Interviewer: The surface this nanobody covers is a patch of helices, strands and loops on GatD, a subunit of lipid II isoglutaminyl synthase from Actinomycetota.

The target sequence: MTVTFLHLFPQQLGLNGETGNLDCLVKRLQWSGIEARVVVFDGSSSIPENIDAVFIGSGTLAGALEALERLGDQQGRLRELASEGVPFFALGLGWEILGESIQLLDGKLITGSGIFPSRSVRTKERASAECFGFDDFDNLTTGYANHSAEIELFEGVHPLIQLKAGFGNSSMSFAGLRPSEGLIAGNLMASRLNGPLLPLNPHLADQFLDLVSKKSRFSYRQESKEAEKADSYATRARIELSQRLAR

The starting nanobody: QVQLVESVGGLVQPGDSLRLSCAASGPTFRIKSMAWFRQVPGKEREFVSHIGEELNERYADSVEGRFTISRDSAKRTVYLQMNTLAPEDTAAYYCAAKIKSYLPYRDPESYDSWGQGTLVTVSS

Folding the sequences together gives this model.
């Protein structure tokens, strides 16, 4: 079994996600004895058949809007993959263009691909901070926020992380509300945290690979010595960051 | 492959305290979190407490404020300090270890390894 990742627009959306995050997913499969390959989509050809997972990273607003234009009629194919349960991992502006819409600073509304149940409003102010919180399984999750958008999740859609410190989906707070970050819905996972996200939070990588394994019907069990070493370093880093922020 | 051995439980009076320990052996580096469950004969296993790799503690509502879970720095032993024990706390207590960080910690089916159980009896 060879697991095939579709990597969307690495040139336009590759600065924050491609080297660290996708490599993490591929290496964790390889460490567990599963072959993996990456197929790049840059808009010059159709999306091939037999895609097991879709990955899209972050970049600049200009790069993201170019990527969305280059998707063109292939957005329908991506919606089909998502509707069939193919897992998607989306980061930053890659997440935003696959949502319902992006509202620009001048008020113009850009229609997204409509895959992720969220909508984005660009902001003049930049949210920049170290962050920590916990996922639904009570794993400490950390990273760095650096973005200029508010993201609204649709009603009933669950965030990926409940934050204790830093900036998440919305910088606006209401009495009694806790900040939240990212999105998880069915086989869709998204976040704007950097670090890079997945090497720093390998539990998120394993969660995603579990979704892939169930959809593509293979067994995924991470018990390698390579993962043991990587996870030990990541755990120490997350604990150190959270302790520093909690003071 | 991970093996778990609980300390001996006991018979105590209402209001007493008791401390349970659970030692892990084997490939303990695989453990992502540990938990205590309890079971009264004829009933399903009930979640009691959970401690994550990052030392985040969680409790069932029925024991919160009375029970405390902790884990040593080597993450090879987990403890359950049970204070203000009442007759309804009478059960077999099981230590459990979870290898898959992406499974719900309150669900017994999320756990890959279990101890043999130890009986705690709170007399009336």
């Amino acid at each position: 079994m060879t697991v095939t990742f579709l990597h969307l627009f690495p040139q336009q959306l590759g600065l924050n996600g491609e080297t660290g995050n996708l490599d993490c997913l591929v290496k964790r499969l390889q460490w567990s004895g599963i072959e993996a390959r990456v197929v790049v989509f840059d808009g010059s050809s159709s999306i091939p058949e037999n895609i097991d997972a879709v990955f899209i990273g972050s970049g600049t607003l200009a790069g993201a809007l170019e990527a969305l234009e280059r998707l063109g009629d292939q957005q329908g194919r991506l919606r089909e993959l998502a509707s069939e349960g193919v897992p998607f991992f989306a980061l930053g502006l890659g997440w935003e263009i696959l949502g319902e819409s992006i509202q620009l600073l001048d008020g113009k509304l850009i229609t997204g691909s409509g895959i992720f149940p969220s909508r984005s409003v660009r902001t003049k102010e930049r949210a920049s901070a170290e962050c920590f919180g916990f996922d639904d399984f009570d794993n400490l999750t950390t990273g760095y926020a650096n973005h200029s958008a508010e993201i609204e999740l649709f009603e009933g859609v669950h965030p990926l992380i409940q934050l204790k410190a830093g900036f998440g989906n919305s910088s606006m707070s209401f009495a009694g509300l806790r900040p939240s970050e990212g999105l998880i819905a069915g086989n869709l996972m998204a976040s704007r945290l950097n670090g890079p996200l997945l090497p720093l939070n390998p539990h998120l990588a394993d969660q995603f690979l579990d979704l892939v394994s169930k959809k593509s019907r293979f067994s995924y069990r991470q018990e390698s010595k390579e993962a043991e070493k990587a996870d030990s370093y990541a755990t120490r880093a997350r604990i150190e960051l959270s302790q520093r922020l909690a003071r | 492959q991970v093996q778990l051995v609980e300390s001996v439980g006991g018979l105590v009076q209402p209001g007493d305290s008791l401390r349970l320990s659970c030692a892990a052996s084997g490939p303990t580096f695989r453990i992502k979190s540990m938990a205590w469950f309890r079971q009264v004969p004829g009933k399903e296993r009930e979640f009691v407490s959970h401690i994550g790799e990052e030392l985040n503690e969680r409790y069932a509502d029925s024991v919160e404020g009375r029970f405390t879970i902790s884990r040593d720095s080597a993450k090879r032993t987990v403890y359950l300090q049970m204070n203000t024990l009442a007759p309804e706390d009478t059960a077999a207590y099981y230590c459990a270890a979870k290898i898959k960080s992406y499974l719900p910690y309150r669900d017994p089916e999320s756990y890959d390894s279990w101890g043999q159980g130890t009986l705690v009896t709170v007399s009336s």

How should we read what follows?

Designer: All structures and binding changes are computed, with no measurement to confirm them. Numbering is sequential along each chain, not an antibody scheme. Mutated residues are the binder's, and those they touch are the target's.

Interviewer: What about Glu54 to His, Ser101 to Glu and Pro104 to Leu? Glu54 forms a salt bridge with Arg238, Ser101's backbone hydrogen-bonds to Asn139, and Pro104 rests on Phe137.

Designer: Computed binding goes down sharply. No reliable pose emerges, so the cause is unclear, and we keep the starting design.

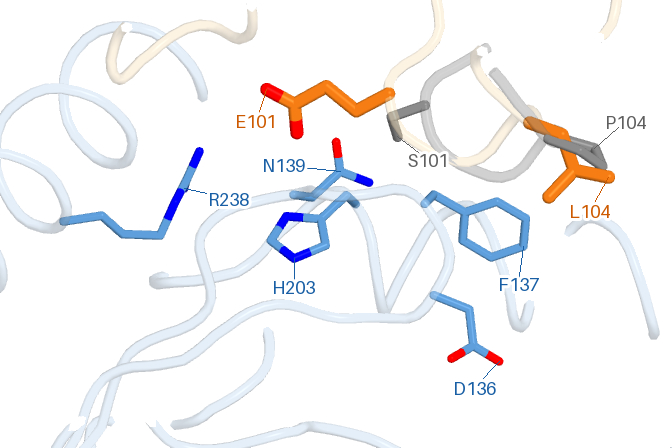
Ser101 to Glu and Pro104 to Leu near target Phe137 and Asn139, with old side chains gray, new ones orange and target residues blue. Only one of the repeated predictions is pictured each time, with dashes for its possible hydrogen bonds; the description keeps to bonds found in a majority of the models.

Interviewer: And Lys100 to Leu? This CDR3 lysine sits near Arg221.

Designer: Computed binding goes up, making this the working design. Leucine lies against Arg221, probably replacing repulsion between positive charges with nonpolar contact.

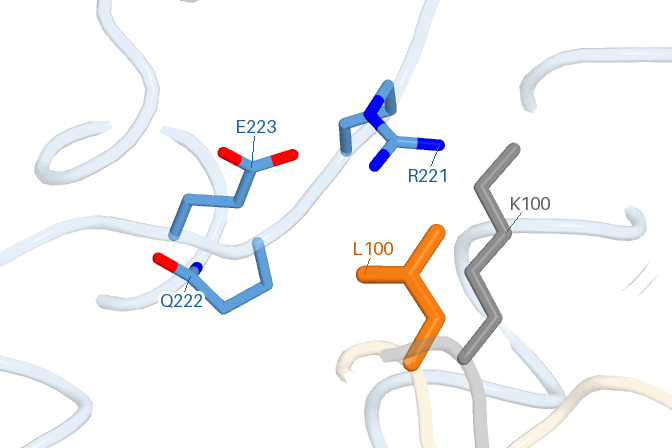
Lys100 to Leu beside target Arg221.

Interviewer: Take Glu54 to Asp, Ile99 to Leu, Leu103 to Val and Asp107 to Glu. Glu54 touches Leu140, Ile239 and Ser242; Ile99 grazes Glu223, Leu103 grazes Phe137, and Asp107 has no stable partner.

Designer: Up goes computed binding, and all four carry forward. Asp54 keeps only Leu140, while the binder's Ser101 gains His203 and its Tyr102 regains Phe137. These conservative changes may resettle the loops, but none can be singled out.

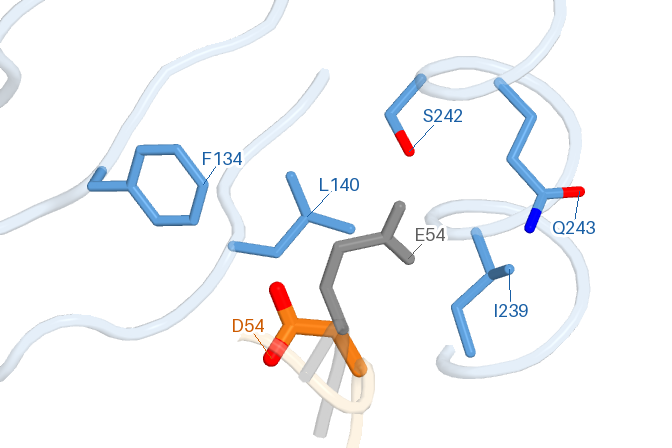
Glu54 to Asp near target Leu140, Ile239 and Ser242.

Interviewer: Phe29 to Tyr, Glu53 to Ile and Pro108 to Ala? Phe29 meets Glu228, Glu53 meets Thr235, and Pro108 makes no lasting contact.

Designer: Computed binding holds about level, so the working design stays. The new residues keep the same partners, though the binder's Lys32 loses its salt bridge to Asp231.

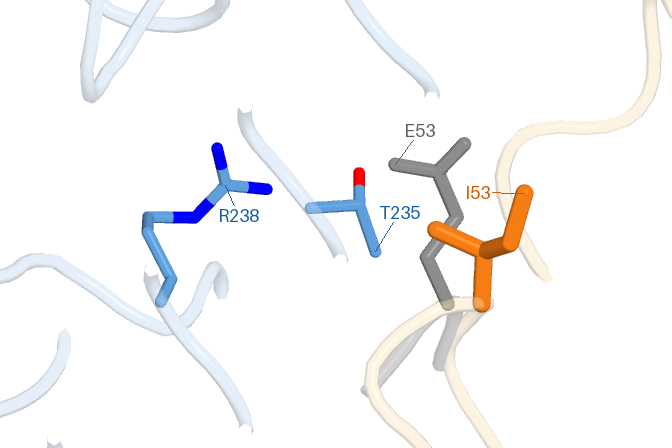
Glu53 to Ile near target Thr235 and Arg238.

Interviewer: Leu55 to Gly, at a CDR2 position with no steady partner?

Designer: There is little change in computed binding, and we keep leucine. The binder's Ser101 leaves His203, but the deleted side chain apparently contributes little here.

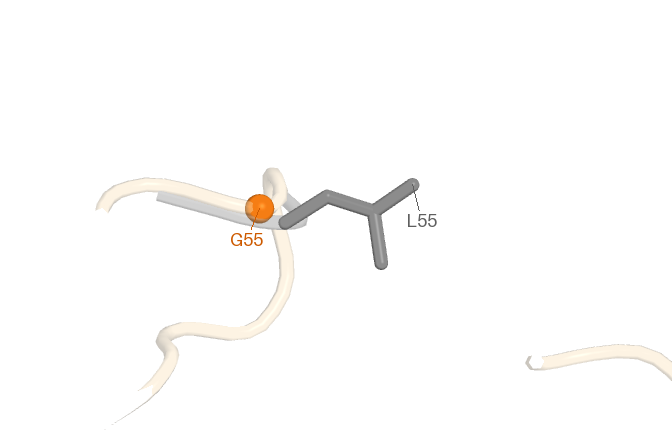
Leu55 to Gly, with no target residue close enough to draw.

Interviewer: Consider Phe29 to Glu, Lys32 to Asp, Leu99 to Ile and Tyr105 to Trp. The originals contact Glu228, Asp231, Arg221 (faintly) and Asp138, respectively.

Designer: The variant is dropped, as computed binding goes down. Trp105 reaches Phe137, but Glu29 disengages and Asp32 loses the salt bridge. Acids facing target acids plausibly repel.

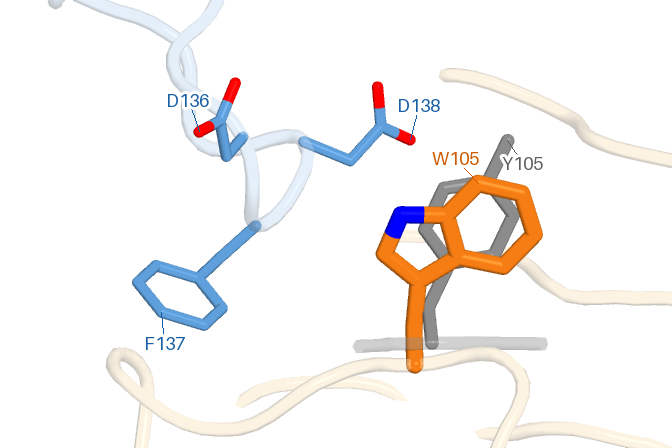
Tyr105 to Trp beside target Phe137 and Asp138.

Interviewer: How about Arg58 to Asn, Ser101 to Gly and Pro104 to Leu? Arg58 pairs with Asp138, Ser101 touches Asn139 and His203, and Pro104 touches Phe137.

Designer: Computed binding goes down steeply, leaving no trustworthy pose. Both variants with Leu104 fare this way, so proline may brace CDR3, but both also alter position 101.

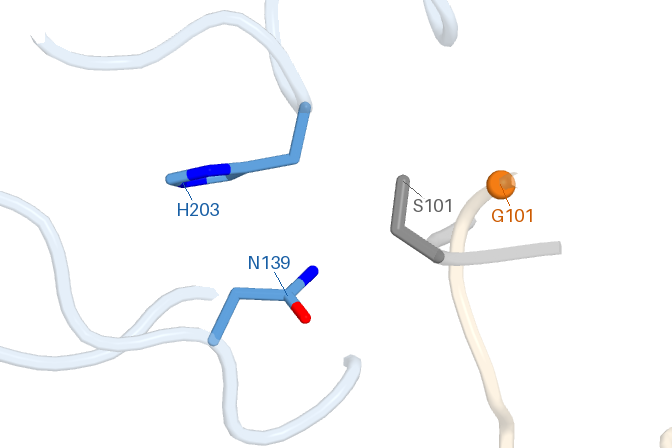
Ser101 to Gly, overlaid on the earlier design's pose, near target Asn139 and His203.

Interviewer: Suppose Arg58 to Asn comes with Arg30 to Ser, Val103 to Ser and Ser110 to Asn. Arg58 has its salt bridge, Arg30 brushes Glu223, Val103 brushes Phe137, and Ser110 lacks a partner.

Designer: Computed binding goes down, so none is kept. Asn58 only hydrogen-bonds to Asp138, and the binder's Lys32 loses Asp231. The lost charge pairs may contribute.

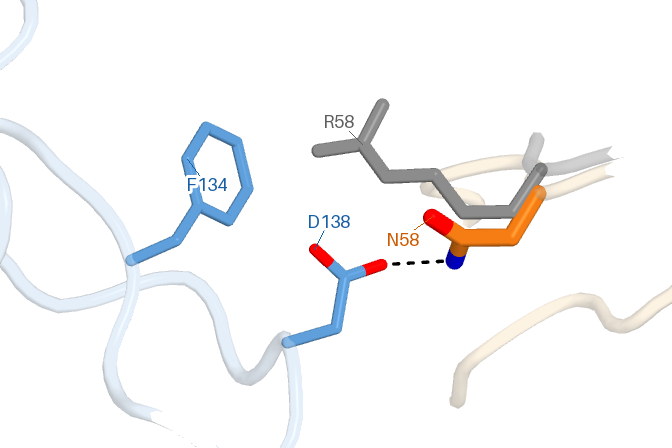
Arg58 to Asn near target Phe134 and Asp138.

Interviewer: What if Phe29 to Tyr and Glu53 to Ile accompany Leu99 to Tyr? The originals meet Glu228, Thr235 and, lightly, Arg221.

Designer: Computed binding goes up a lot, giving a new working design. Tyr99 lies on Glu223, and Tyr29 spreads across Ser224, Lys225 and Glu228. The binder's Lys32 trades Asp231 for Gln222's backbone, Asp54 bonds to Leu140's backbone, and Leu55 reaches Ile239. The first two mutations were neutral alongside Ala108, which suggests Tyr99 matters, perhaps jointly with them.

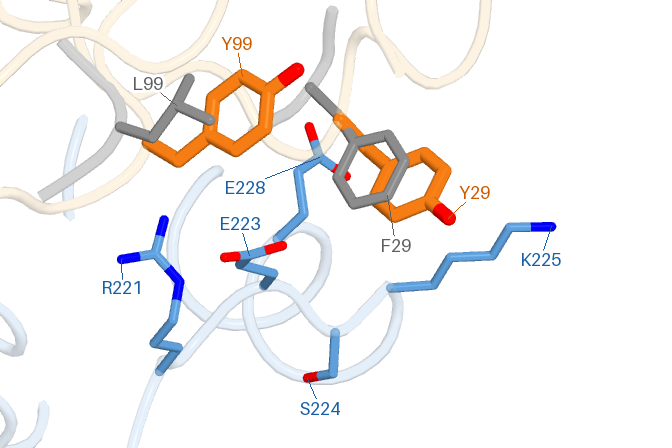
Phe29 to Tyr and Leu99 to Tyr near target Glu223, Lys225 and Glu228.

Interviewer: Now Arg58 to Leu, Ser101 to Tyr and Tyr105 to Phe. Arg58 and Tyr105 touch Asp138; Ser101 touches Asn139 and His203.

Designer: All three join the working design, because computed binding goes up. Tyr101 keeps the backbone bond, nestles against Asn139, Pro202, His203 and Asp206, and hydrogen-bonds to Asp231. It seems to fill space serine leaves empty. Leu58 and Phe105 still touch Asp138, so that salt bridge looks dispensable here.

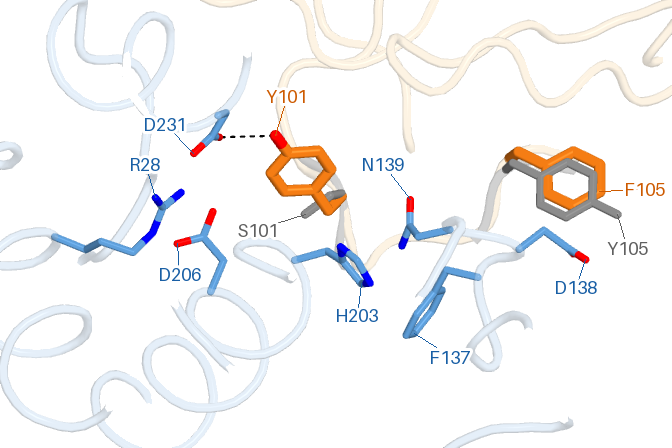
Ser101 to Tyr and Tyr105 to Phe near target Asp138, His203 and Asp231.

Interviewer: Lys32 to His, Asp54 to Leu and Tyr99 to Trp? Lys32 and Asp54 bond to the backbones of Gln222 and Leu140, and Tyr99 covers Glu223.

Designer: Computed binding goes down heavily, and no dependable pose remains. Leucine's side chain cannot hydrogen-bond as aspartate's does, but the cause stays uncertain.

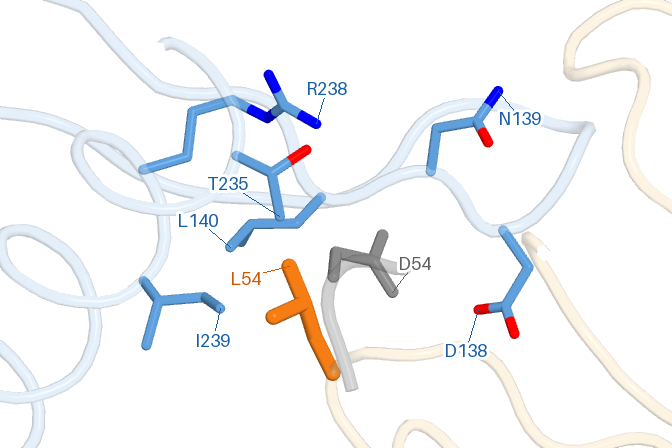
Asp54 to Leu near target Leu140, Arg238 and Ile239.

Interviewer: And Tyr101 to Ser alone, at the residue spanning Asn139, Pro202, His203, Asp206 and Asp231?

Designer: That sends computed binding far down. Serine retains only the backbone bond to Asn139, and the binder's Tyr29 loses contacts too. This isolates the tyrosine side chain, which likely anchors the pose.

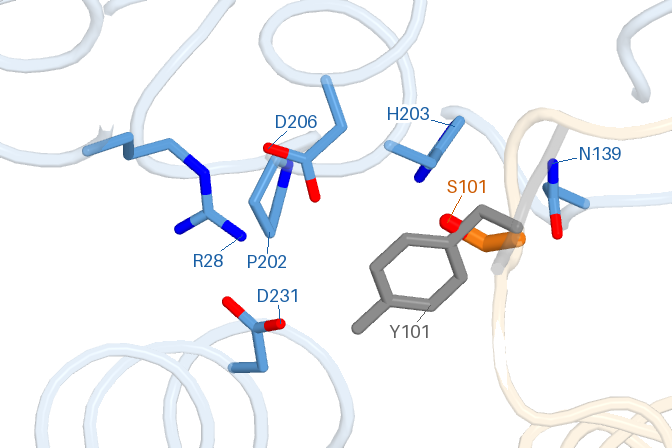
Tyr101 to Ser near target Pro202, His203 and Asp231.

Interviewer: What of Tyr29 to Glu, Tyr99 to Phe, Tyr101 to Arg and Val103 to Ile? Tyr29 covers Glu223 to Lys225 plus Glu228, Tyr99 touches Glu223, Tyr101 fills its site, and Val103 skims Phe137.

Designer: Again computed binding goes down by a wide margin. Glu29 and Phe99 make only glancing contacts. Arg101 hydrogen-bonds to Asn139 and Thr235 but approaches Arg238. Lost packing and like charges may both contribute.

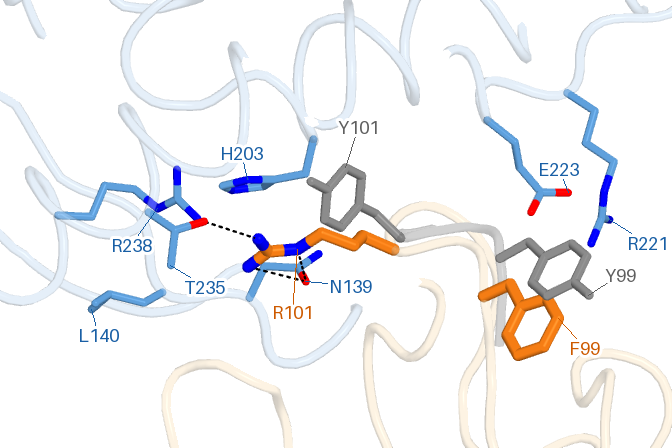
Tyr101 to Arg and Tyr99 to Phe near target Glu223, Thr235 and Arg238.

Interviewer: Take Ile53 to Met, Leu58 to Val, Tyr99 to Asn and Asp112 to Val. Ile53 grazes Thr235 and Ile239, Leu58 touches Asp138, Tyr99 touches Glu223, and Asp112 pairs with Arg221.

Designer: Computed binding goes down, and the working design stands. Asn99 swaps ring packing for a hydrogen bond to Glu223, and Val112 forfeits the salt bridge. Either could be responsible.

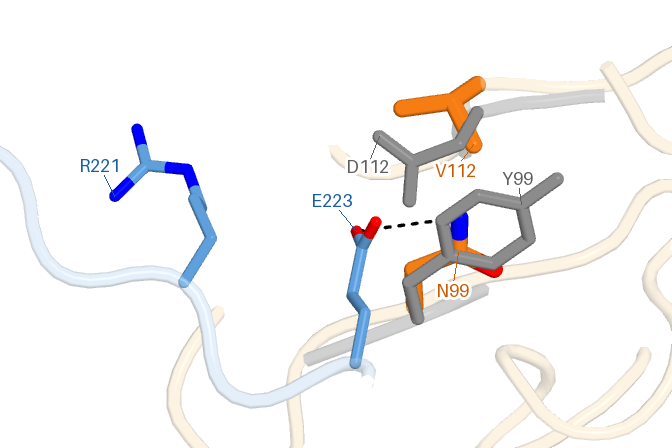
Tyr99 to Asn and Asp112 to Val near target Arg221 and Glu223.

Interviewer: Tyr29 to Phe, Leu100 to Lys, Tyr101 to Ser and Val103 to Leu? The tyrosines make their broad contacts, Leu100 leans on Arg221, and Val103 skims Phe137.

Designer: Computed binding goes a long way down. Phe29 loses Ser224 and Lys225, Lys100 disengages, and Ser101 keeps just its backbone bond. Losing Tyr101 could suffice, given its effect alone.

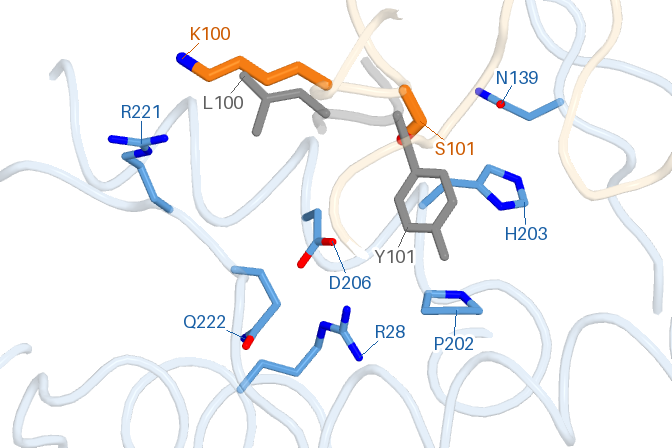
Tyr101 to Ser and Leu100 to Lys near target His203 and Arg221.

Interviewer: And Ile53 to Trp, where isoleucine grazes Thr235 and Ile239?

Designer: Computed binding is essentially unmoved, so isoleucine stays. Tryptophan only grazes the same pair, suggesting a tolerant edge position.

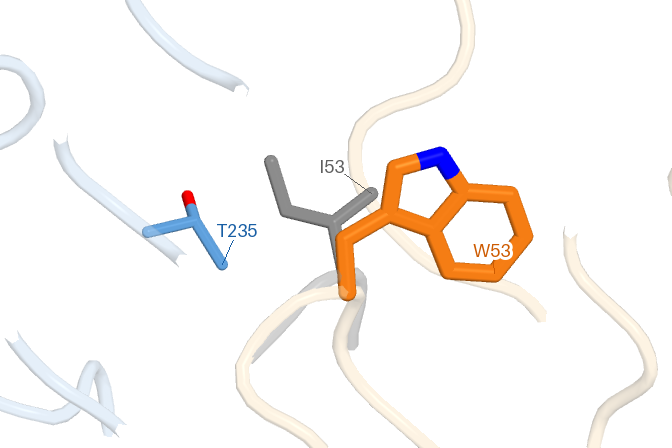
Ile53 to Trp near target Thr235.

Interviewer: Which design comes out best?

Designer: The working design that gained Leu58, Tyr101 and Phe105, with computed binding far above the start and a confidently predicted interface.

Its sequence: QVQLVESVGGLVQPGDSLRLSCAASGPTYRIKSMAWFRQVPGKEREFVSHIGIDLNELYADSVEGRFTISRDSAKRTVYLQMNTLAPEDTAAYYCAAKYLYYVPFREPESYDSWGQGTLVTVSS

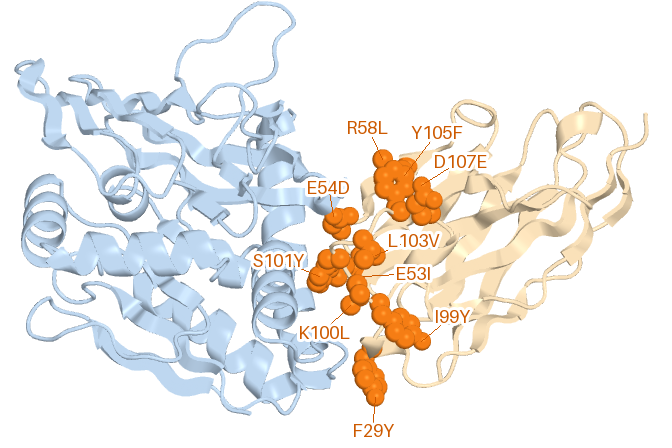
The final complex, with the target pale blue, the binder pale orange and side chains differing from the start as orange spheres.

Interviewer: So what does this target want?

Designer: The predictions favor binder tyrosines, whose rings suit a polar surface by offering both packing and a hydroxyl. Tyr101, between the target's His203 and Asp231, has the clearest support. Tyr29 and Tyr99 cover the stretch around Glu223, and Tyr102, never mutated, spans Phe137, Asp206, Gln207 and Asp210.

Near the target's Arg221, they favor nonpolar Leu100 and acidic Asp112. On less direct evidence, keep Asp54 and Lys32 for hydrogen bonds to the target's backbone, and Pro104 for loop shape. Avoid lysine at 100, a small side chain at 101, and probably charges at 101 or acids at 29 and 32. Extra bulk at 53 brings no predicted gain.